Fitting a helical minibinder to an FCP1 homology domain

The target, an FCP1 homology domain-containing protein from candidate division MSBL1, poses a problem of mixed chemistry. Its surface sets oily side chains among charged ones and exposed loop backbone. A binder has to cover the greasy parts without stranding polar groups away from water.

Target sequence: MEKSKMAEEGKTESSPSLGDEKFEKNLKVGLDVDGVLCEREVTRTPEECVGVERSRVPVPSHEHEIYIVSSRTKDMGEETRVWLAENGVEYEKLILLEEDSFEGLSEGEIEEKQASFKASAVSELDLDVYVEDQPNVRDHLREHCPDCIVLSPSEAQKAWRFSGYEAD

Starting minibinder, 81 residues: QEEPAMDFQELFAELLAIYFRIFRGGSGSDDEFEEIIALFEELEAKEAEAAWSQDFSPRQLRLFRKIKREIRAKLRRRRRQ

Here is the predicted structure of the unmutated complex.
Amino acid sequence: MEKSKMAEEGKTESSPSLGDEKFEKNLKVGLDVDGVLCEREVTRTPEECVGVERSRVPVPSHEHEIYIVSSRTKDMGEETRVWLAENGVEYEKLILLEEDSFEGLSEGEIEEKQASFKASAVSELDLDVYVEDQPNVRDHLREHCPDCIVLSPSEAQKAWRFSGYEAD
Amino acid sequence: QEEPAMDFQELFAELLAIYFRIFRGGSGSDDEFEEIIALFEELEAKEAEAAWSQDFSPRQLRLFRKIKREIRAKLRRRRRQ
């Protein structure tokens, strides 16, 4: 009959770990795919999603709410989910751009849709932290989502390099 | 009042790095613990030198302070062990 040691200090409700405490509120962390979780920086087709190399950016531990926010279009959804599963990425939800495909769009139109989409997703999910590889998108998010801390991939890697794939 | 600009995103990233290191289970060696203390003290010094508080939203500032409190509590608890 094992009892939880939840109330040792009374500061937080936590599992009975040996001196460890959970953060009182788990962070909501958003991660882009392209240029963040995978090495490919620009993905335009479902075929380009296949076999892409996993980057060194770790995913924070399961204690936090992990949202994958990708400006890939809906036609890439299945390949993206398969790739995430193959690479052991656990997440609460995958959010994709609400375009069916990039067909017929100029690069300028794509960039604007992607930045606007990411600002909307960050705000609607109420993310605490978001990781983005493109400087112009980071600047846009910082302007429009002032409550979210926007990190580059290198900053994220420094922040949680010990919490990802090699946690054990 | 015009301090050299410090990127508050970078300061928060440093705070998060300390947070994830100290709250990741199995932080066992005294050397690792001393390194974390030094990093946290360095962060607090950077915080004190900069007039960056106007770059945080009220929500970001509350979260920043909350994370600092959690780190301090963990450091005090570990010292007693």

Every structure and change in binding below comes from computation, not experiment. Each variant is compared with its parent, the best design so far. Mutations are always in the binder.

1. Problem: The starting design has no reliable docked position, so the contacts of its first-helix R24 are unknown. Does R24W compromise binding? Solution: No, predicted binding is about the same. The binder remains unplaced despite the large aromatic ring, and the parent stays.

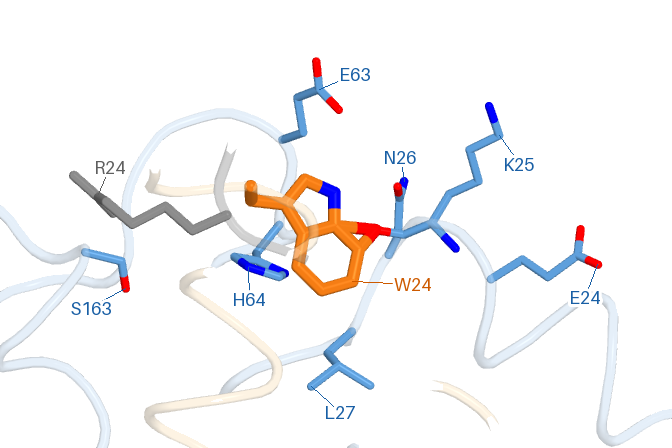
R24W near target N26, L27, E63 and H64, with the old side chain gray, the new one orange and target residues blue. Dashes in these pictures mark polar contacts in a single prediction; the text counts only contacts that most of the models share.

2. Problem: Binder Y19, also in the first helix, has no assignable partners either. Following Y19L, how does the variant compare with the parent? Solution: It is predicted to bind worse and is dropped. Leucine lacks tyrosine's ring and hydroxyl, but without a trustworthy pose we cannot say which matters.

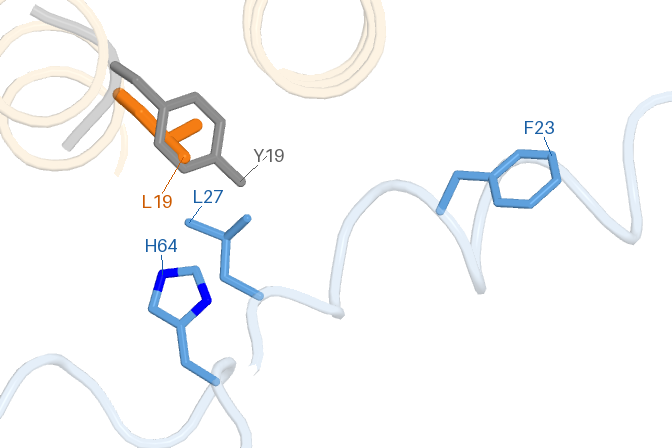
Y19L with target F23, L27 and H64.

3. Problem: Binder L63 lies in the third helix, its contacts likewise unknown. Should we prioritize L63I? Solution: No, predicted binding falls. Isoleucine branches next to the backbone, which helices tolerate less well, though the docking is still too uncertain to support an explanation.

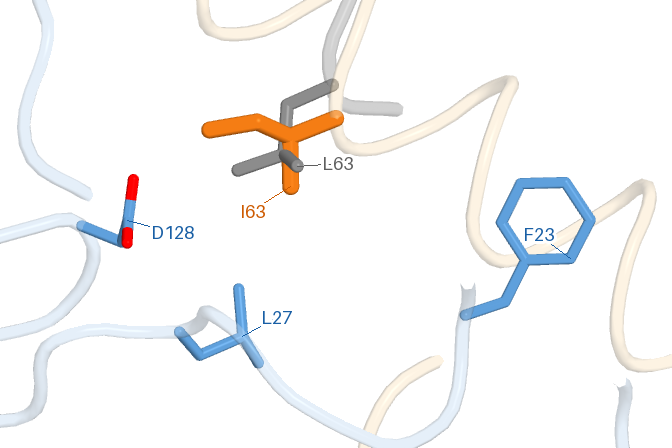
L63I with target F23, L27 and D128.

4. Problem: Does putting a charge at that same position, with L63K, weaken binding? Solution: No, computed binding holds about level. The binder still finds no definite placement, so this says little about burying a lysine. Leucine stays.

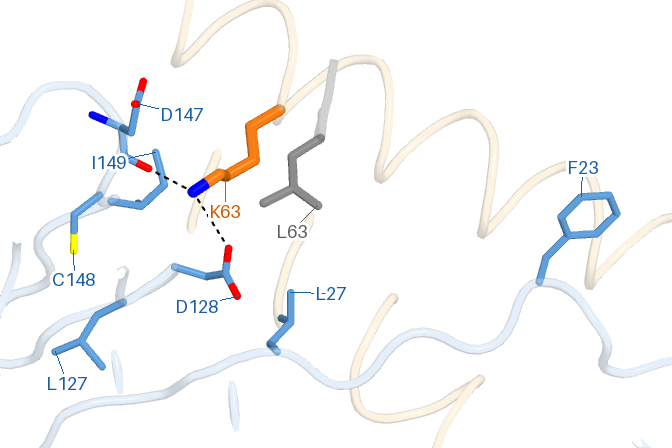
L63K with target F23, L27, D128 and I149.

5. Problem: The partners of binder R59, in the third helix, are also undetermined. How does R59K compare with the parent? Solution: It is expected to bind comparably. The charge is conserved, the pose remains unresolved, and the mutation is not kept.

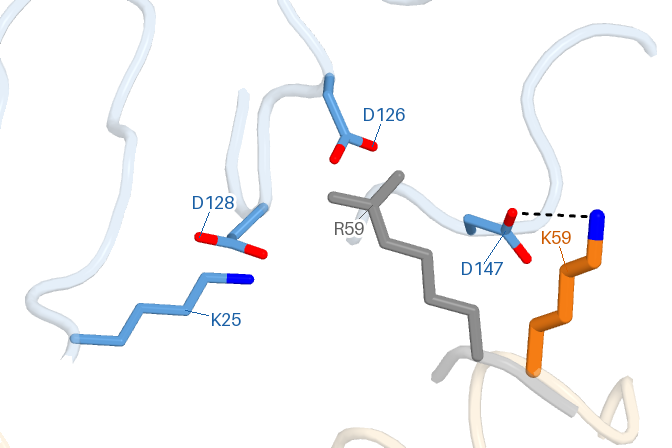
R59K with target D126, D128 and D147.

6. Problem: Binder L16 sits in the first helix, with no known contacts. Is L16M worth prioritizing? Solution: Yes, predicted binding rises sharply. The binder now docks credibly, with M16 against target A159. Methionine is hydrophobic like leucine but unbranched and flexible, and it probably fits this spot more easily. This becomes the parent.

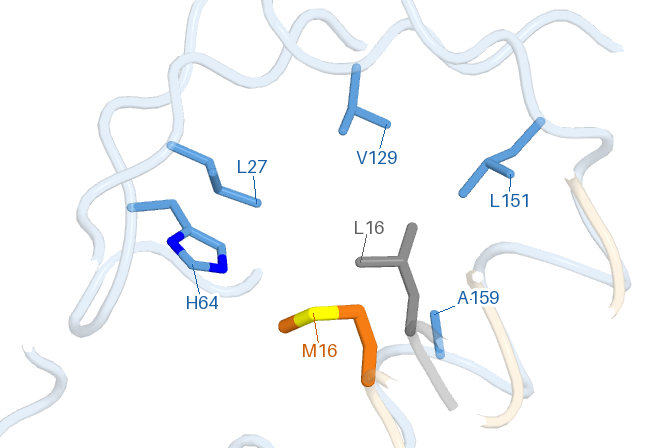
L16M with target L27, V129, L151 and A159.

7. Problem: Binder F20, a turn further along, rests against target F23, E63, H64, W160, F162 and S163. Does F20H compromise binding? Solution: It doesn't; the prediction strengthens. H20 gives up target F23, keeps the other packing, and hydrogen bonds to target H64 and the A159 backbone. A ring with polar nitrogens seems to suit this partly polar pocket. H20 is carried forward.

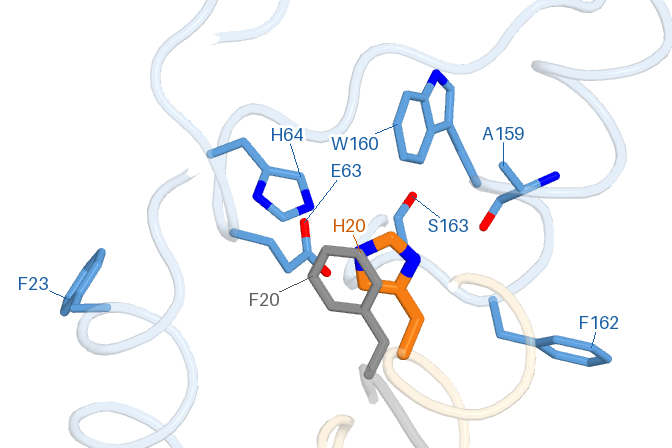
F20H with target F23, E63, H64, A159, W160, F162 and S163.

8. Problem: Binder E35, in the second helix, makes no lasting contact with the target. How does E35R compare? Solution: It is modelled to bind worse. R35 is also out of contact, and although binder R77 gains a salt bridge to target E21, the contacts don't explain the decline. E35 stays.

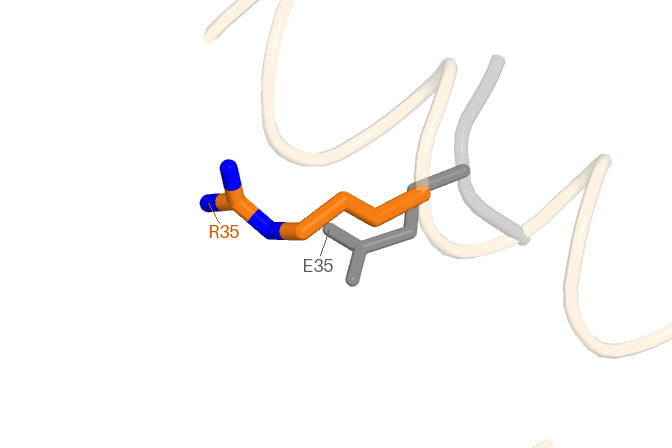
E35R, with no target residue close enough to draw.

9. Problem: Binder R21, in the first helix, lies against target F162. Should we prioritize R21V? Solution: No, expected binding drops. V21 still touches F162, but binder H20 loses its hydrogen bond to the target A159 backbone. A short, branched residue may unsettle the helix beside that histidine. The parent stands.

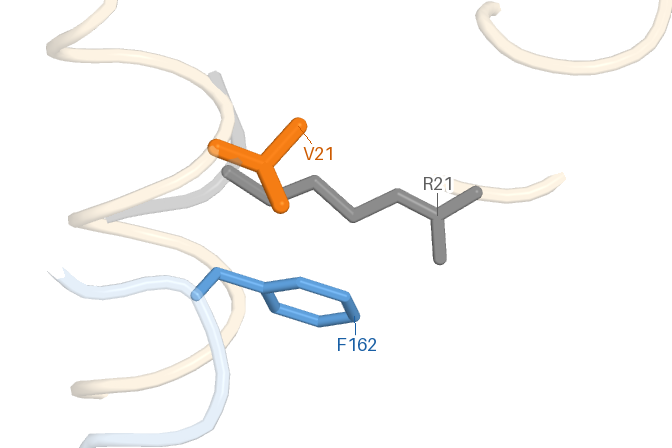
R21V with target F162.

10. Problem: Binder A13 contacts target K158 and A159, R24 meets target F162, L63 meets target L27, and K74 has no steady partner. Does A13V/R24G/L63I/K74G harm binding? Solution: Yes, predicted binding falls steeply. V13 adds target E155, I63 adds target D128 and I149, G24 only grazes target E63 and F162, and G74 stays out of contact. Binder Q9 gains hydrogen bonds and F12 gains packing, while Q60 loses its hold on target D147 and C148. Glycines and branched residues could destabilize the helices, but no single mutation can be blamed. None is kept.

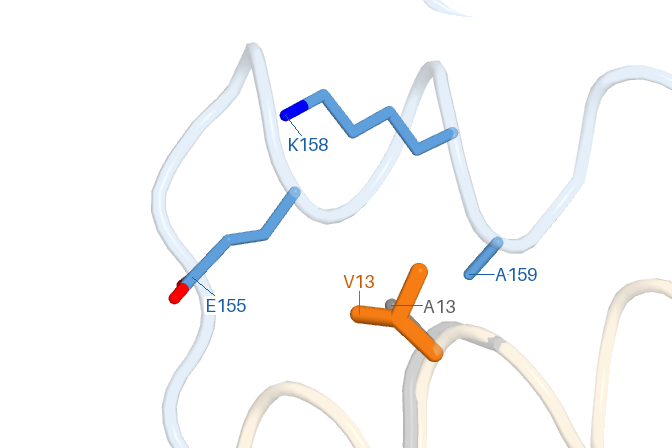
A13V, one of this variant's mutations, with target E155, K158 and A159.

11. Problem: In the docked parent, binder R59 forms salt bridges with target D126 and D128 and leans on D147. How does R59K compare here? Solution: Predicted binding is comparable. K59 keeps D126 and D147 but lets go of D128, suggesting that a positive charge is enough for this acidic patch. Arginine stays.

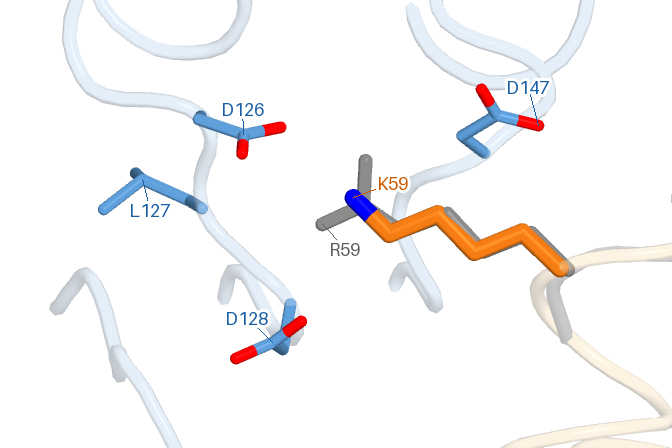
R59K with target D126, L127, D128 and D147.

12. Problem: Binder R21 touches target F162 and R59 engages those aspartates, while loop residue G25 and third-helix K74 have no steady partners. Should we prioritize R21I/G25F/R59Y/K74H? Solution: No, computed binding falls. I21 retains F162, F25 just brushes target Y165, and H74 stays clear. Y59 keeps D147 but loses the salt bridges, while binder S57 gains a hydrogen bond to the target P146 backbone. The lost charge or the branching at 21 could be responsible. The variant is discarded.

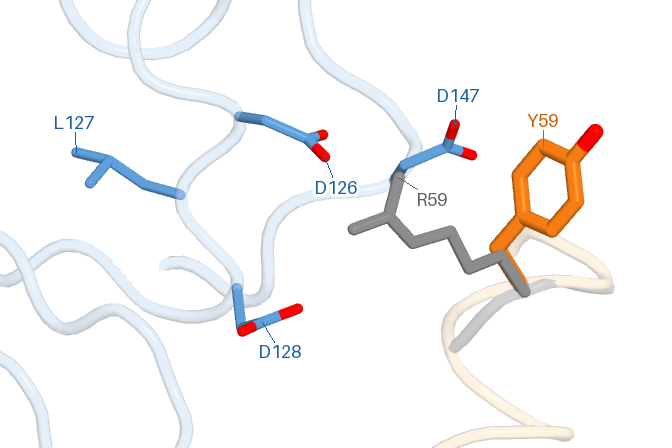
R59Y, one of this variant's mutations, with target D126, L127, D128 and D147.

13. Problem: Binder A17 shares a backbone hydrogen bond with target A159, while binder F23, D31 and K66, spread across the three helices, lack steady contacts. Does A17N/F23M/D31R/K66R compromise binding? Solution: No, it improves the prediction, and the pose shifts. N17 keeps the backbone bond, adds a hydrogen bond to the target K158 backbone, and packs against target F162. Binder M23 meets target F23, R66 hydrogen bonds to target N26, and R31 remains out of contact. Binder E14 now reaches target K158, and E70 bonds to N26. The broader interface plausibly helps, though the credit cannot be divided. All four mutations join the parent.

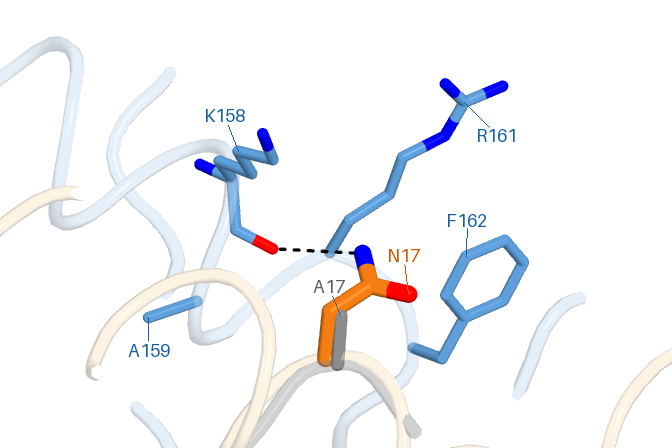
A17N, one of this variant's mutations, with target K158, A159, R161 and F162.

14. Problem: Binder E70, in the third helix, hydrogen bonds to target N26. How does E70Q compare? Solution: It is predicted to bind about as well. Q70 keeps the bond, so the charge appears dispensable, and binder R24 gains a hydrogen bond to the target F162 backbone without evident benefit. E70 stays.

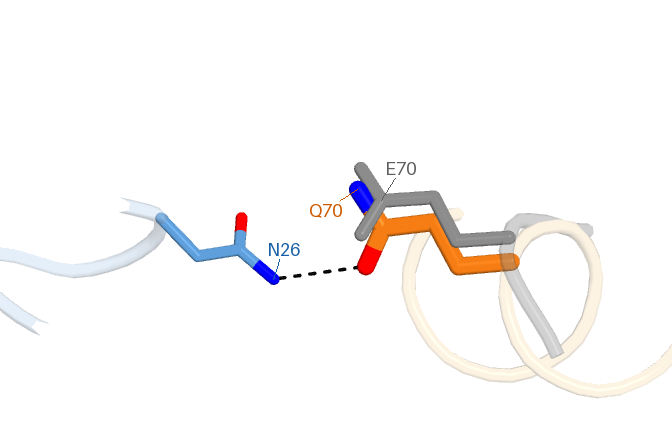
E70Q with target N26.

15. Problem: Binder E32, in the second helix, has no consistent target contact. Should we prioritize E32Q? Solution: There is no particular reason to, as expected binding is essentially unchanged. Q32 makes no contact either, which probably explains the indifference. The parent stays.

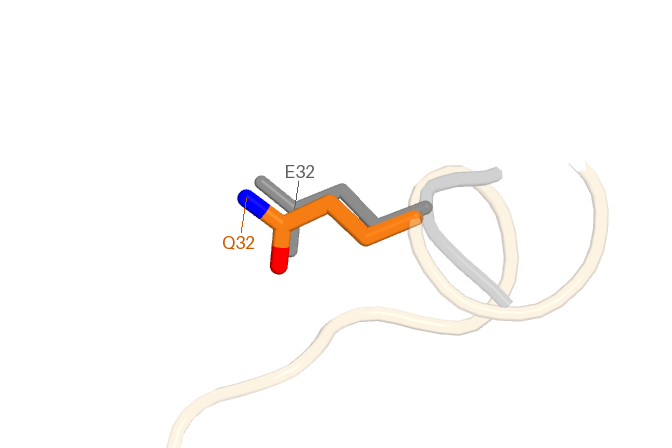
E32Q, with the old binder laid onto the new pose and no target residue close enough to draw.

The best design is variant 13, carrying L16M/A17N/F20H/F23M/D31R/K66R. It has a confidently modelled interface and is predicted to bind far better than the start.

Final sequence: QEEPAMDFQELFAELMNIYHRIMRGGSGSDREFEEIIALFEELEAKEAEAAWSQDFSPRQLRLFRRIKREIRAKLRRRRRQ

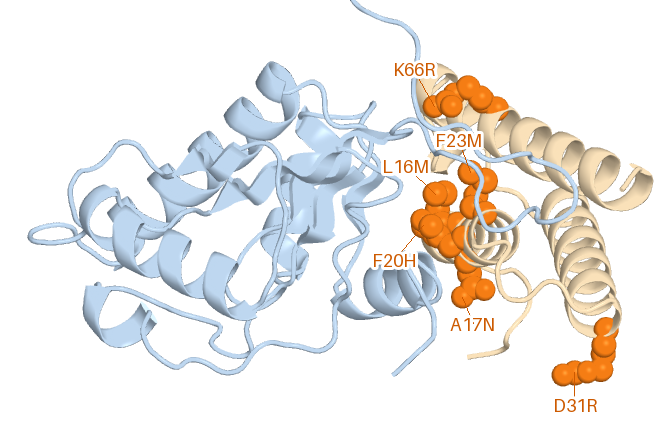
The final complex, with the target pale blue, the binder pale orange and the side chains that differ from the start as orange spheres.

So what does this target want? The predictions favor an interface carried by the binder's first and third helices. The clearest preferences are flexible, hydrophobic methionine at 16, against target L27, A159 and W160, and histidine at 20, which both packs and hydrogen bonds. Binder F12, M23 and L63 add hydrophobic cover, while R21 and R24 lie against target F162.

Around that core, the models favor a positive residue at 59 facing the target's aspartates, and hydrogen-bonding side chains at 17 and 60 for exposed target backbone and at 19, 66 and 70 for target N26. Support for N17, M23 and R66 comes only as a group. The predictions argue against leucine at 19, valine at 21, arginine at 35 and, tentatively, isoleucine at 63, and they suggest caution with glycine in the helices or an uncharged residue at 59.